# Fitting a helical minibinder to a CheW-like domain

An aspartate stands out on one strand of the target, a bacterial CheW-like domain-containing protein. It places a negative charge beside a largely nonpolar surface of leucine, valine, alanine and proline.

Target sequence: MVSAPREVLLFTLAGQRYGLPTEDVRELVRAVRLTPLPRAPDVVEGLLNLHGQLLPVLDLRRRFRHPARPLSAFDHLIVAQAGPRQVALRVDRAEGLRVVAPEEWDETPRELPGVGYVTGAAKLEDGLVLVHDLRGFLSEAESLALDAALVASTERA

Starting minibinder, 63 residues: MSREERNRRRALAQIRFIRKNPEAARRFFASMGYTEEEFRAFVELMLRALRRFYGIPPEELLQ

Folding the sequences together gives this model.
């Protein structure tokens, strides 16, 4: 059986290029004002109100240790499913979708340590990109802190 | 020179640089947000992918 092509979404942070499987992506939106979330982990910038649902916004510049900068109206938010949680990923730019043929994909060997959130490498026309699993964008501790912050923010009028 | 041949020369240069400059390679992967634990594995993944994608045989790495 011939392997099927993959689709990846390319995005940039501080001039560096990353990939994300499109199966995890739900929609792309432009940056908007966020509602603050007190006591959230540093990677969580705030809450996005999307169609009446509040989603945590992850500042991927912080996650990837790039210099922080204020939210810009030109930033993109990638709404994606990260396991049981839907999140919005703040990136500098979502560059679009790419179809990656099976011969252009080098899957991360299962026996390598730390491979849980990088699924493989993709050959693009202008270089190579590592494709990330969304579940690696929050640590277990950060996920627990986010849950606690979300519970604490809940109140009854 | 074709785009593919240019990319192949670039890939070969990257492989040689990483092999000769492990501290610089470590800083590069750290700038991509990878931990020390991940560094060795991801370097091997990147080198393996570059050699595979651009057809770089081991003997060219000795030049």
């Amino acid at each position: 059986m011939v392997s099927a092509p993959r689709e990846v979404l390319l995005f940039t942070l501080a001039g560096q290029r990353y990939g994300l499987p499109t199966e995890d992506v739900r929609e792309l939106v432009r940056a908007v004002r966020l509602t603050p979330l007190p006591r959230a982990p540093d990677v969580v910038e705030g809450l996005l109100n999307l169609h009446g649902q509040l989603l945590p916004v992850l500042d991927l510049r912080r996650r990837f240790r790039h210099p922080a900068r204020p939210l810009s109206a030109f930033d993109h938010l990638i709404v994606a499913q990260a396991g049981p949680r839907q999140v919005a990923l703040r990136v500098d730019r979502a560059e679009g979708l790419r179809v990656v043929a099976p011969e252009e994909w080098d899957e991360t060997p299962r026996e390598l340590p730390g491979v849980g959130y990088v699924t493989g490498a993709a050959k693009l026309e202008d270089g190579l990109v590592l494709v990330h699993d969304l579940r690696g964008f929050l640590s277990e501790a950060e996920s627990l802190a986010l849950d606690a912050a979300l519970v604490a923010s809940t109140e009854r009028a | 020179m074709s785009r593919e041949e240019r990319n192949r020369r670039r890939a070969l240069a990257q492989i040689r640089f990483i092999r000769k400059n492990p501290e610089a390679a470590r800083r590069f992967f750290a700038s991509m947000g990878y931990t020390e634990e991940e560094f060795r594995a991801f370097v091997e993944l990147m080198l393996r992918a570059l050699r595979r994608f651009y057809g770089i045989p081991p003997e060219e790495l000795l030049q």

All structures and binding effects described here are computed predictions, not measurements. Each trial alters the working design, the best so far, and is compared with it.

## Trial 1: R to E at position 19, L to W at position 45

Binder R19 lies in helix 1 and L45 in helix 3; their contacts are unknown because the starting design cannot be placed reliably. Predicted affinity rises, and both substitutions are kept. W45 hydrogen-bonds to target D106 and lies against T108, P109, L112, V118, G120, A121 and L130. E19 finds no lasting partner, so the likelier contributor is tryptophan, whose broad ring can cover nonpolar surface while its NH reaches the aspartate.

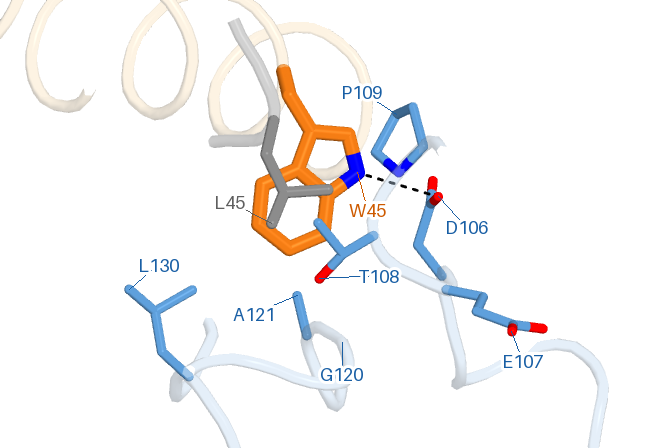
L to W at position 45, with the old side chain gray, the new one orange, and target residues including D106, P109 and L130 blue. These views use one predicted model apiece and draw its polar contacts as dashes; the description keeps to bonds found in a majority of the models.

## Trial 2: A to E at position 49, L to P at position 50

In helix 3, A49 touches target D106, and L50 touches target G127 and L128. Predicted affinity falls sharply, leaving no credible binding arrangement. Glutamate may repel D106, and proline may break the helix.

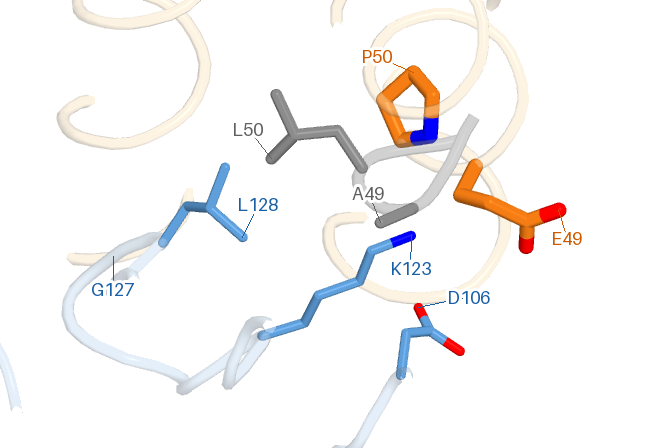
A to E at position 49 and L to P at position 50, with target D106, G127 and L128.

## Trial 3: L to V at position 50, F to P at position 53

Binder L50 meets target G127 and L128, while F53 spans target E104 to D106, A122, K123 and L128, its backbone hydrogen-bonding to K123. The pair is expected to hurt greatly. No reliable complex emerges, plausibly because proline removes the ring and distorts the backbone.

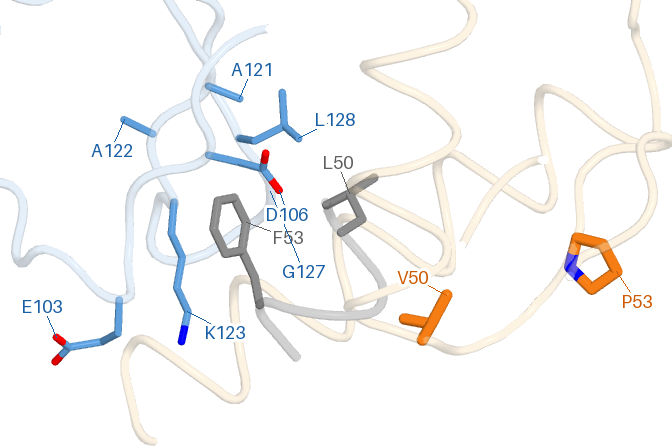
L to V at position 50 and F to P at position 53, overlaid on the earlier pose near target D106, K123 and L128.

## Trial 4: W to L at position 45, F to L at position 53

Binder W45 covers the target patch between D106 and L130, and F53 lies between target W105 and L128. Predicted affinity is essentially unchanged, so the working design stays. Both leucines touch less, but the binder shifts and its R48 forms a salt bridge with target D106, which may compensate.

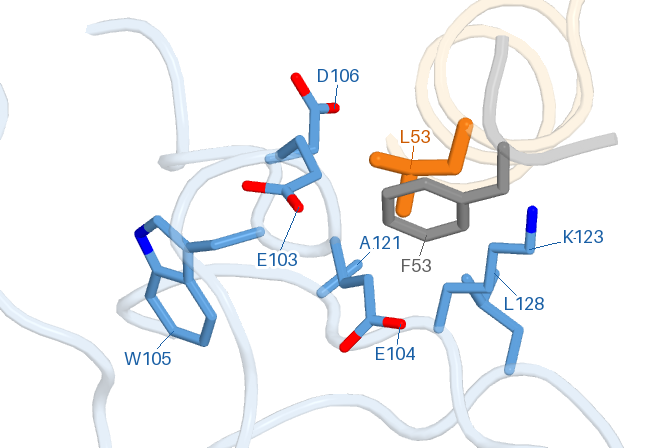
F to L at position 53, with target W105, D106 and K123.

## Trial 5: N to D at position 7, F to L at position 53

N7, in helix 1, grazes target E125; F53 bridges the target strands carrying W105, K123 and L128. Predicted affinity falls. D7 rests against the like-charged E125, and L53 loses target W105, A122 and L128. Either could cost binding, here without the salt bridge from binder R48.

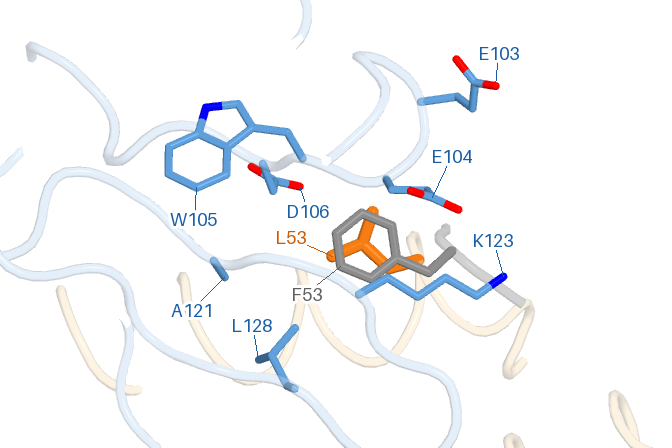
F to L at position 53, with target E104, K123 and L128.

## Trial 6: E to V at position 38, F to Q at position 53

Early in helix 3, E38 skims target P113 to V115, while F53 sits against target W105, K123 and their neighbors. A large fall in predicted affinity follows, and the binder's placement becomes uncertain. Polar glutamine probably replaces the ring poorly, though valine may contribute.

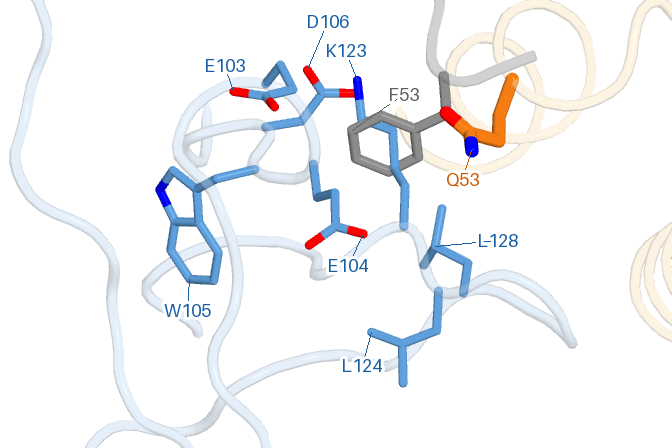
F to Q at position 53, with target W105, K123 and L128.

## Trial 7: R to I at position 3, M to P at position 32, W to R at position 45

Binder R3 pairs with target E125, loop residue M32 touches target F64, and W45 fills its patch. These substitutions are expected to hurt badly, and no dependable complex is found. A lost salt bridge, a stiffened loop and a charge on nonpolar surface are all plausible causes.

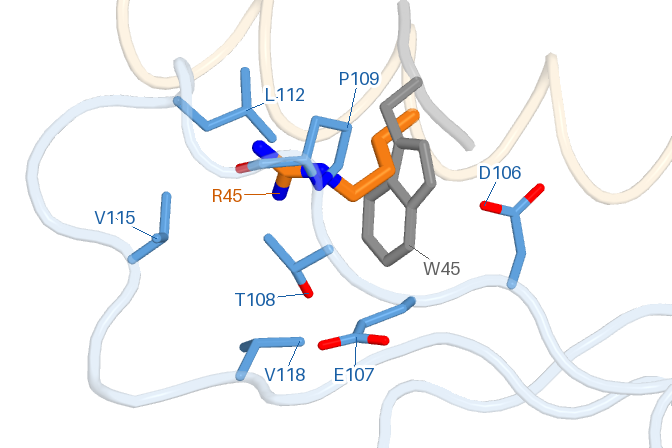
W to R at position 45, overlaid on the earlier pose near target D106, L112 and V118.

## Trial 8: S to G at position 31, E to A at position 44, P to T at position 57

Binder loop residue S31 brushes target F64 and R65; E44 in helix 3 and P57 beyond it have no stable partners. Predicted affinity rises, and all three are carried forward. G31 only grazes target R63 and R65, and the others remain unengaged, so the contacts do not explain the gain.

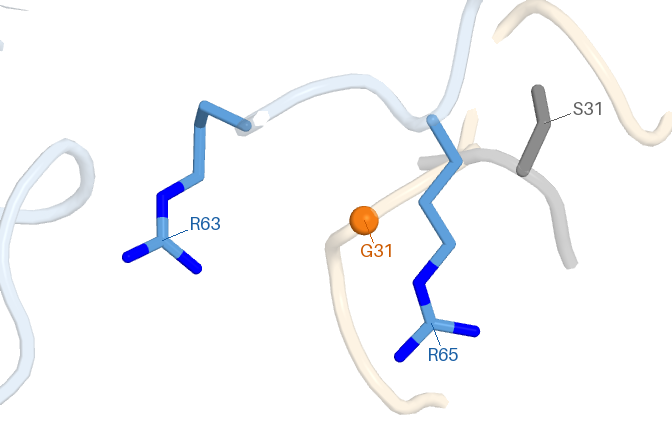
S to G at position 31 near target R63 and R65, with the old binder overlaid on the new pose.

## Trial 9: F to M at position 42, M to W at position 46

On helix 3, F42 contacts target T108 and L112, and M46 contacts target L128. The pair is expected to help and joins the working design. M42 meets target V118, while W46 spreads over target A121 and L128 to L130. Better nonpolar fit may be responsible, though binder E4 also gains a salt bridge to target K123.

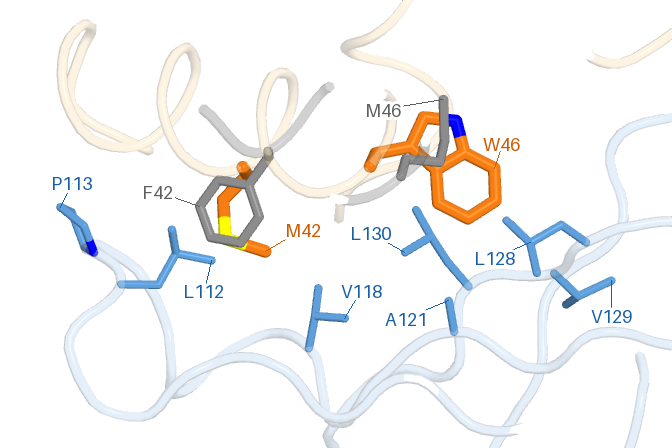
F to M at position 42 and M to W at position 46, with target V118, L128 and L130.

## Trial 10: K to R at position 20, M to F at position 42

K20, in helix 1, makes no persistent contact; M42 touches target V118. Predicted affinity falls steeply. R20 stays free, F42 meets target L130, and binder R27 loses target Y18 and H66. The rigid ring may fit less readily than flexible methionine, disturbing distant contacts.

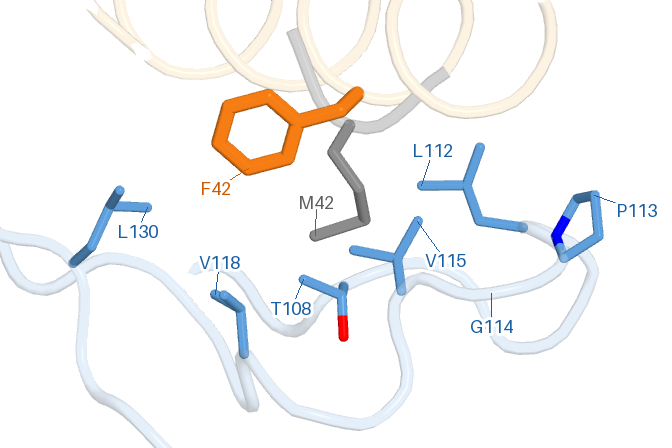
M to F at position 42, with target L112, V118 and L130.

## Trial 11: R to E at position 27, G to S at position 31, W to M at position 46

R27, in helix 2, engages target Y18 and H66. G31 now shares a backbone hydrogen bond with target R63, and W46 covers target A121 and L128 to L130. The combination is expected to hurt severely. The binder shifts: E27 disengages, S31 touches target R65 instead, and M46 retains only L130. The lost hydrogen bonds may matter, but no substitution is isolated.

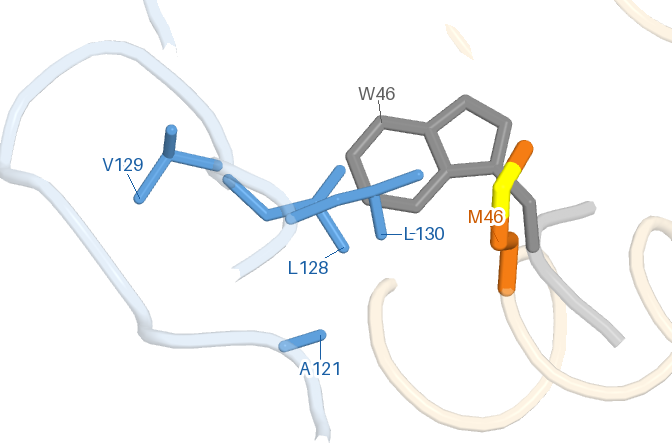
W to M at position 46, with target A121 and L128 to L130.

## Trial 12: R to K at position 3, F to H at position 17, W to M at position 46

In helix 1, R3 leans on target E125 and F17 has no regular partner; W46 covers target A121 and L128 to L130. Predicted affinity rises greatly, and all three are kept. K3 forms a salt bridge with E125, H17 stays free, and M46 touches L128 and L130. Binder W45 regains its hydrogen bond to target D106, lost in trial 9. The polar contacts may together explain the gain.

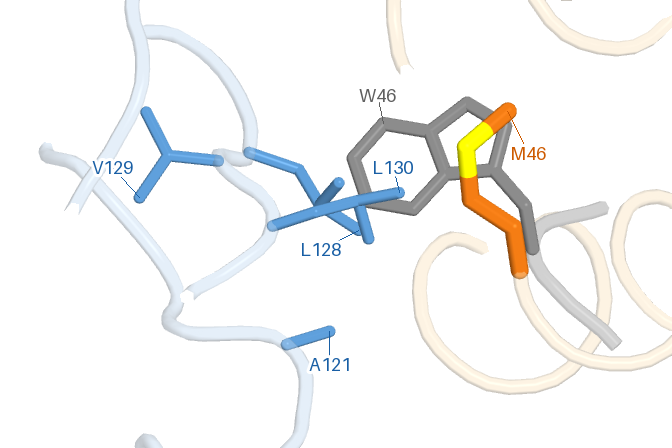
W to M at position 46, beside target A121, L128, V129 and L130.

## Trial 13: G to S at position 31, W to R at position 45

Binder G31 bonds to the backbone of target R63, and W45 to target D106 at the rim of its patch. Predicted affinity falls heavily, with no trustworthy placement. Arginine could pair with aspartate but probably suits the surrounding nonpolar surface poorly; serine may also constrain the loop.

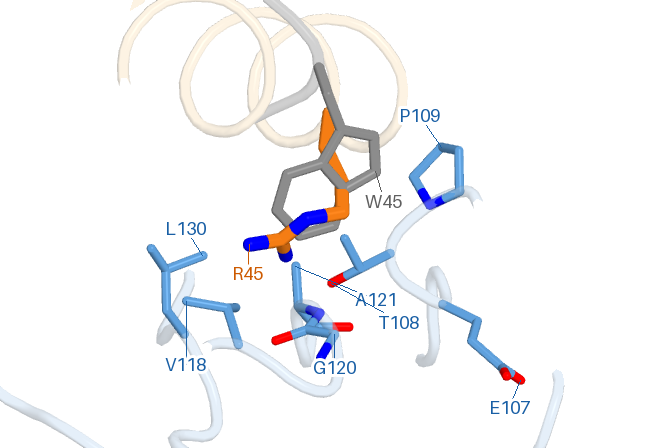
W to R at position 45, overlaid on the earlier pose near target P109, V118 and L130.

## Trial 14: F to D at position 29, Y to F at position 54

Binder loop residue F29 touches target L130, and Y54 hydrogen-bonds to the target backbone at L124 and G127. This pair is expected to hurt. D29 merely brushes target F64 and H132, while F54 stays against target K123 and G127 without those bonds. Losing either nonpolar cover or the hydroxyl could account for it.

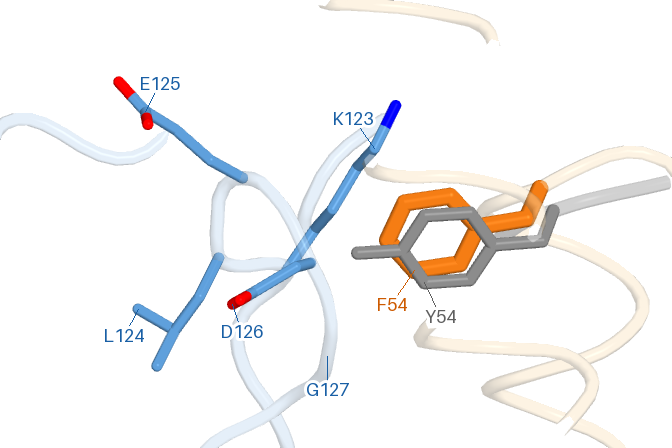
Y to F at position 54, with target K123 to G127.

## Trial 15: K to Q at position 3, A to E at position 49

Binder K3 pairs with target E125, and A49 sits against target D106. Predicted affinity falls far, and the complex is no longer well defined. Glutamine cannot make the salt bridge, and glutamate probably crowds and repels D106, consistent with trial 2.

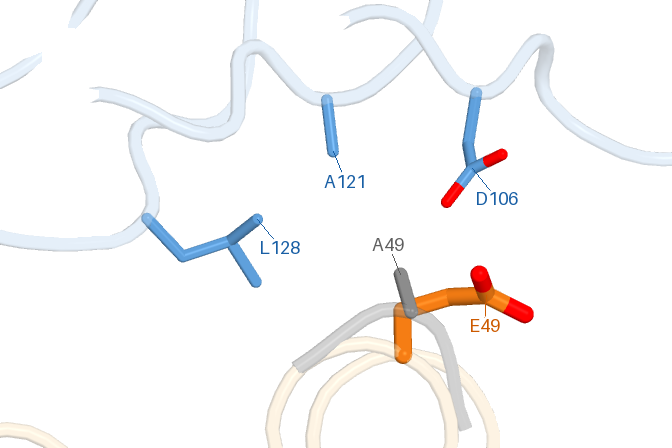
A to E at position 49, with target D106, A121 and L128.

## Trial 16: M to K at position 32, W to T at position 45

Binder M32 now nestles against target R63 and G136 to S139, while W45 spans its patch. The substitutions are expected to hurt considerably. K32 makes only glancing contacts, and T45 hydrogen-bonds to target T108 and touches G120. Reduced nonpolar burial at both sites is the likely cause.

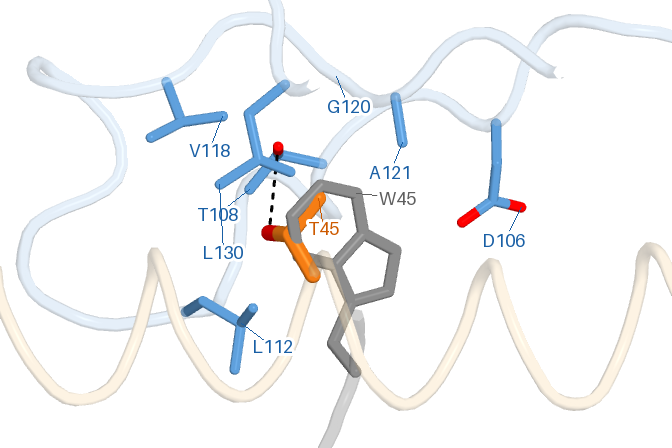
W to T at position 45, with target D106, T108 and G120.

## Trial 17: R to E at position 27, W to L at position 45

Binder R27 hydrogen-bonds to target H66 and, through its backbone, Y18; W45 holds target D106 and the adjoining patch. Predicted affinity falls sharply. The binder shifts, E27 detaches, and L45 reaches only target T108. Leucine was tolerated in trial 4, which casts suspicion on the charge reversal, although the surrounding sequence differs.

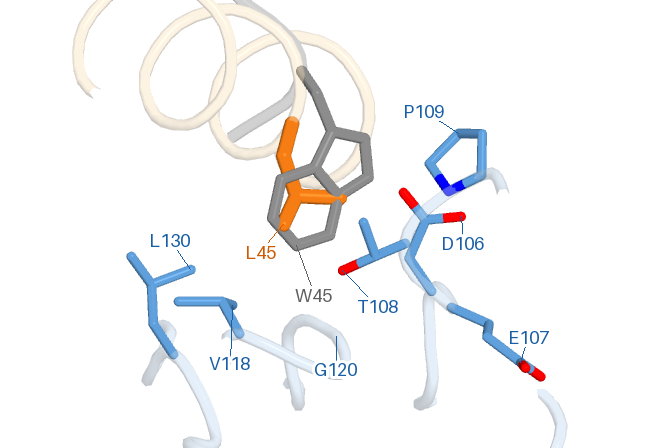
W to L at position 45, with target D106, T108 and V118.

## Trial 18: R to N at position 10, A to G at position 41, M to F at position 42

Binder R10 and A41 lightly touch target D126 and L112, respectively; M42 lies along target L112 to G114 and V118. The set is expected to hurt greatly. N10 disengages, G41 still grazes L112, and F42 meets only target T108 and L112. The ring may follow this loop poorly, and glycine may weaken helix 3.

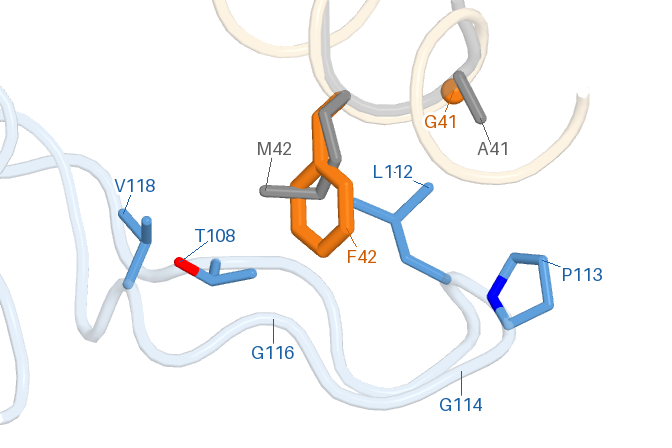
A to G at position 41 and M to F at position 42, with target T108, L112 and P113.

## What the target wants from a binder

The best design comes from trial 12, with predicted affinity far above the start and a confidently modelled interface. Its new residues are K3, H17, E19, G31, M42, A44, W45 and T57.

Final sequence: MSKEERNRRRALAQIRHIEKNPEAARRFFAGMGYTEEEFRAMVAWMLRALRRFYGITPEELLQ

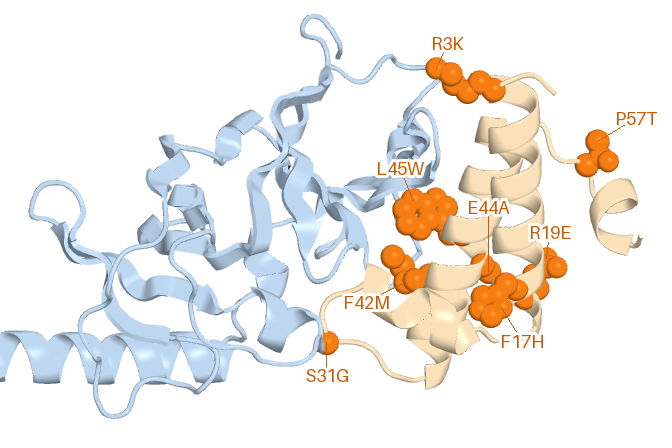
The whole final complex, with the target pale blue, the binder pale orange, and side chains that differ from the start as orange spheres.

Because substitutions always came in groups, individual preferences are inferences. The predictions favor a largely nonpolar face on binder helix 3. Tryptophan at position 45 covers the central patch and bonds to target D106, which binder R52 also engages. Around it belong flexible methionine at 42, nonpolar side chains at 46 and 50, small alanine at 49, phenylalanine at 53, and tyrosine at 54 to reach the target backbone.

Elsewhere on the binder, they favor a positive charge at position 3 opposite target E125, arginine at 27, glycine at 31, and nonpolar side chains at 29 and 32. They disfavor acidic residues at 27, 29 or 49, arginine or threonine at 45, phenylalanine at 42, glutamine at 53, and proline within helix 3.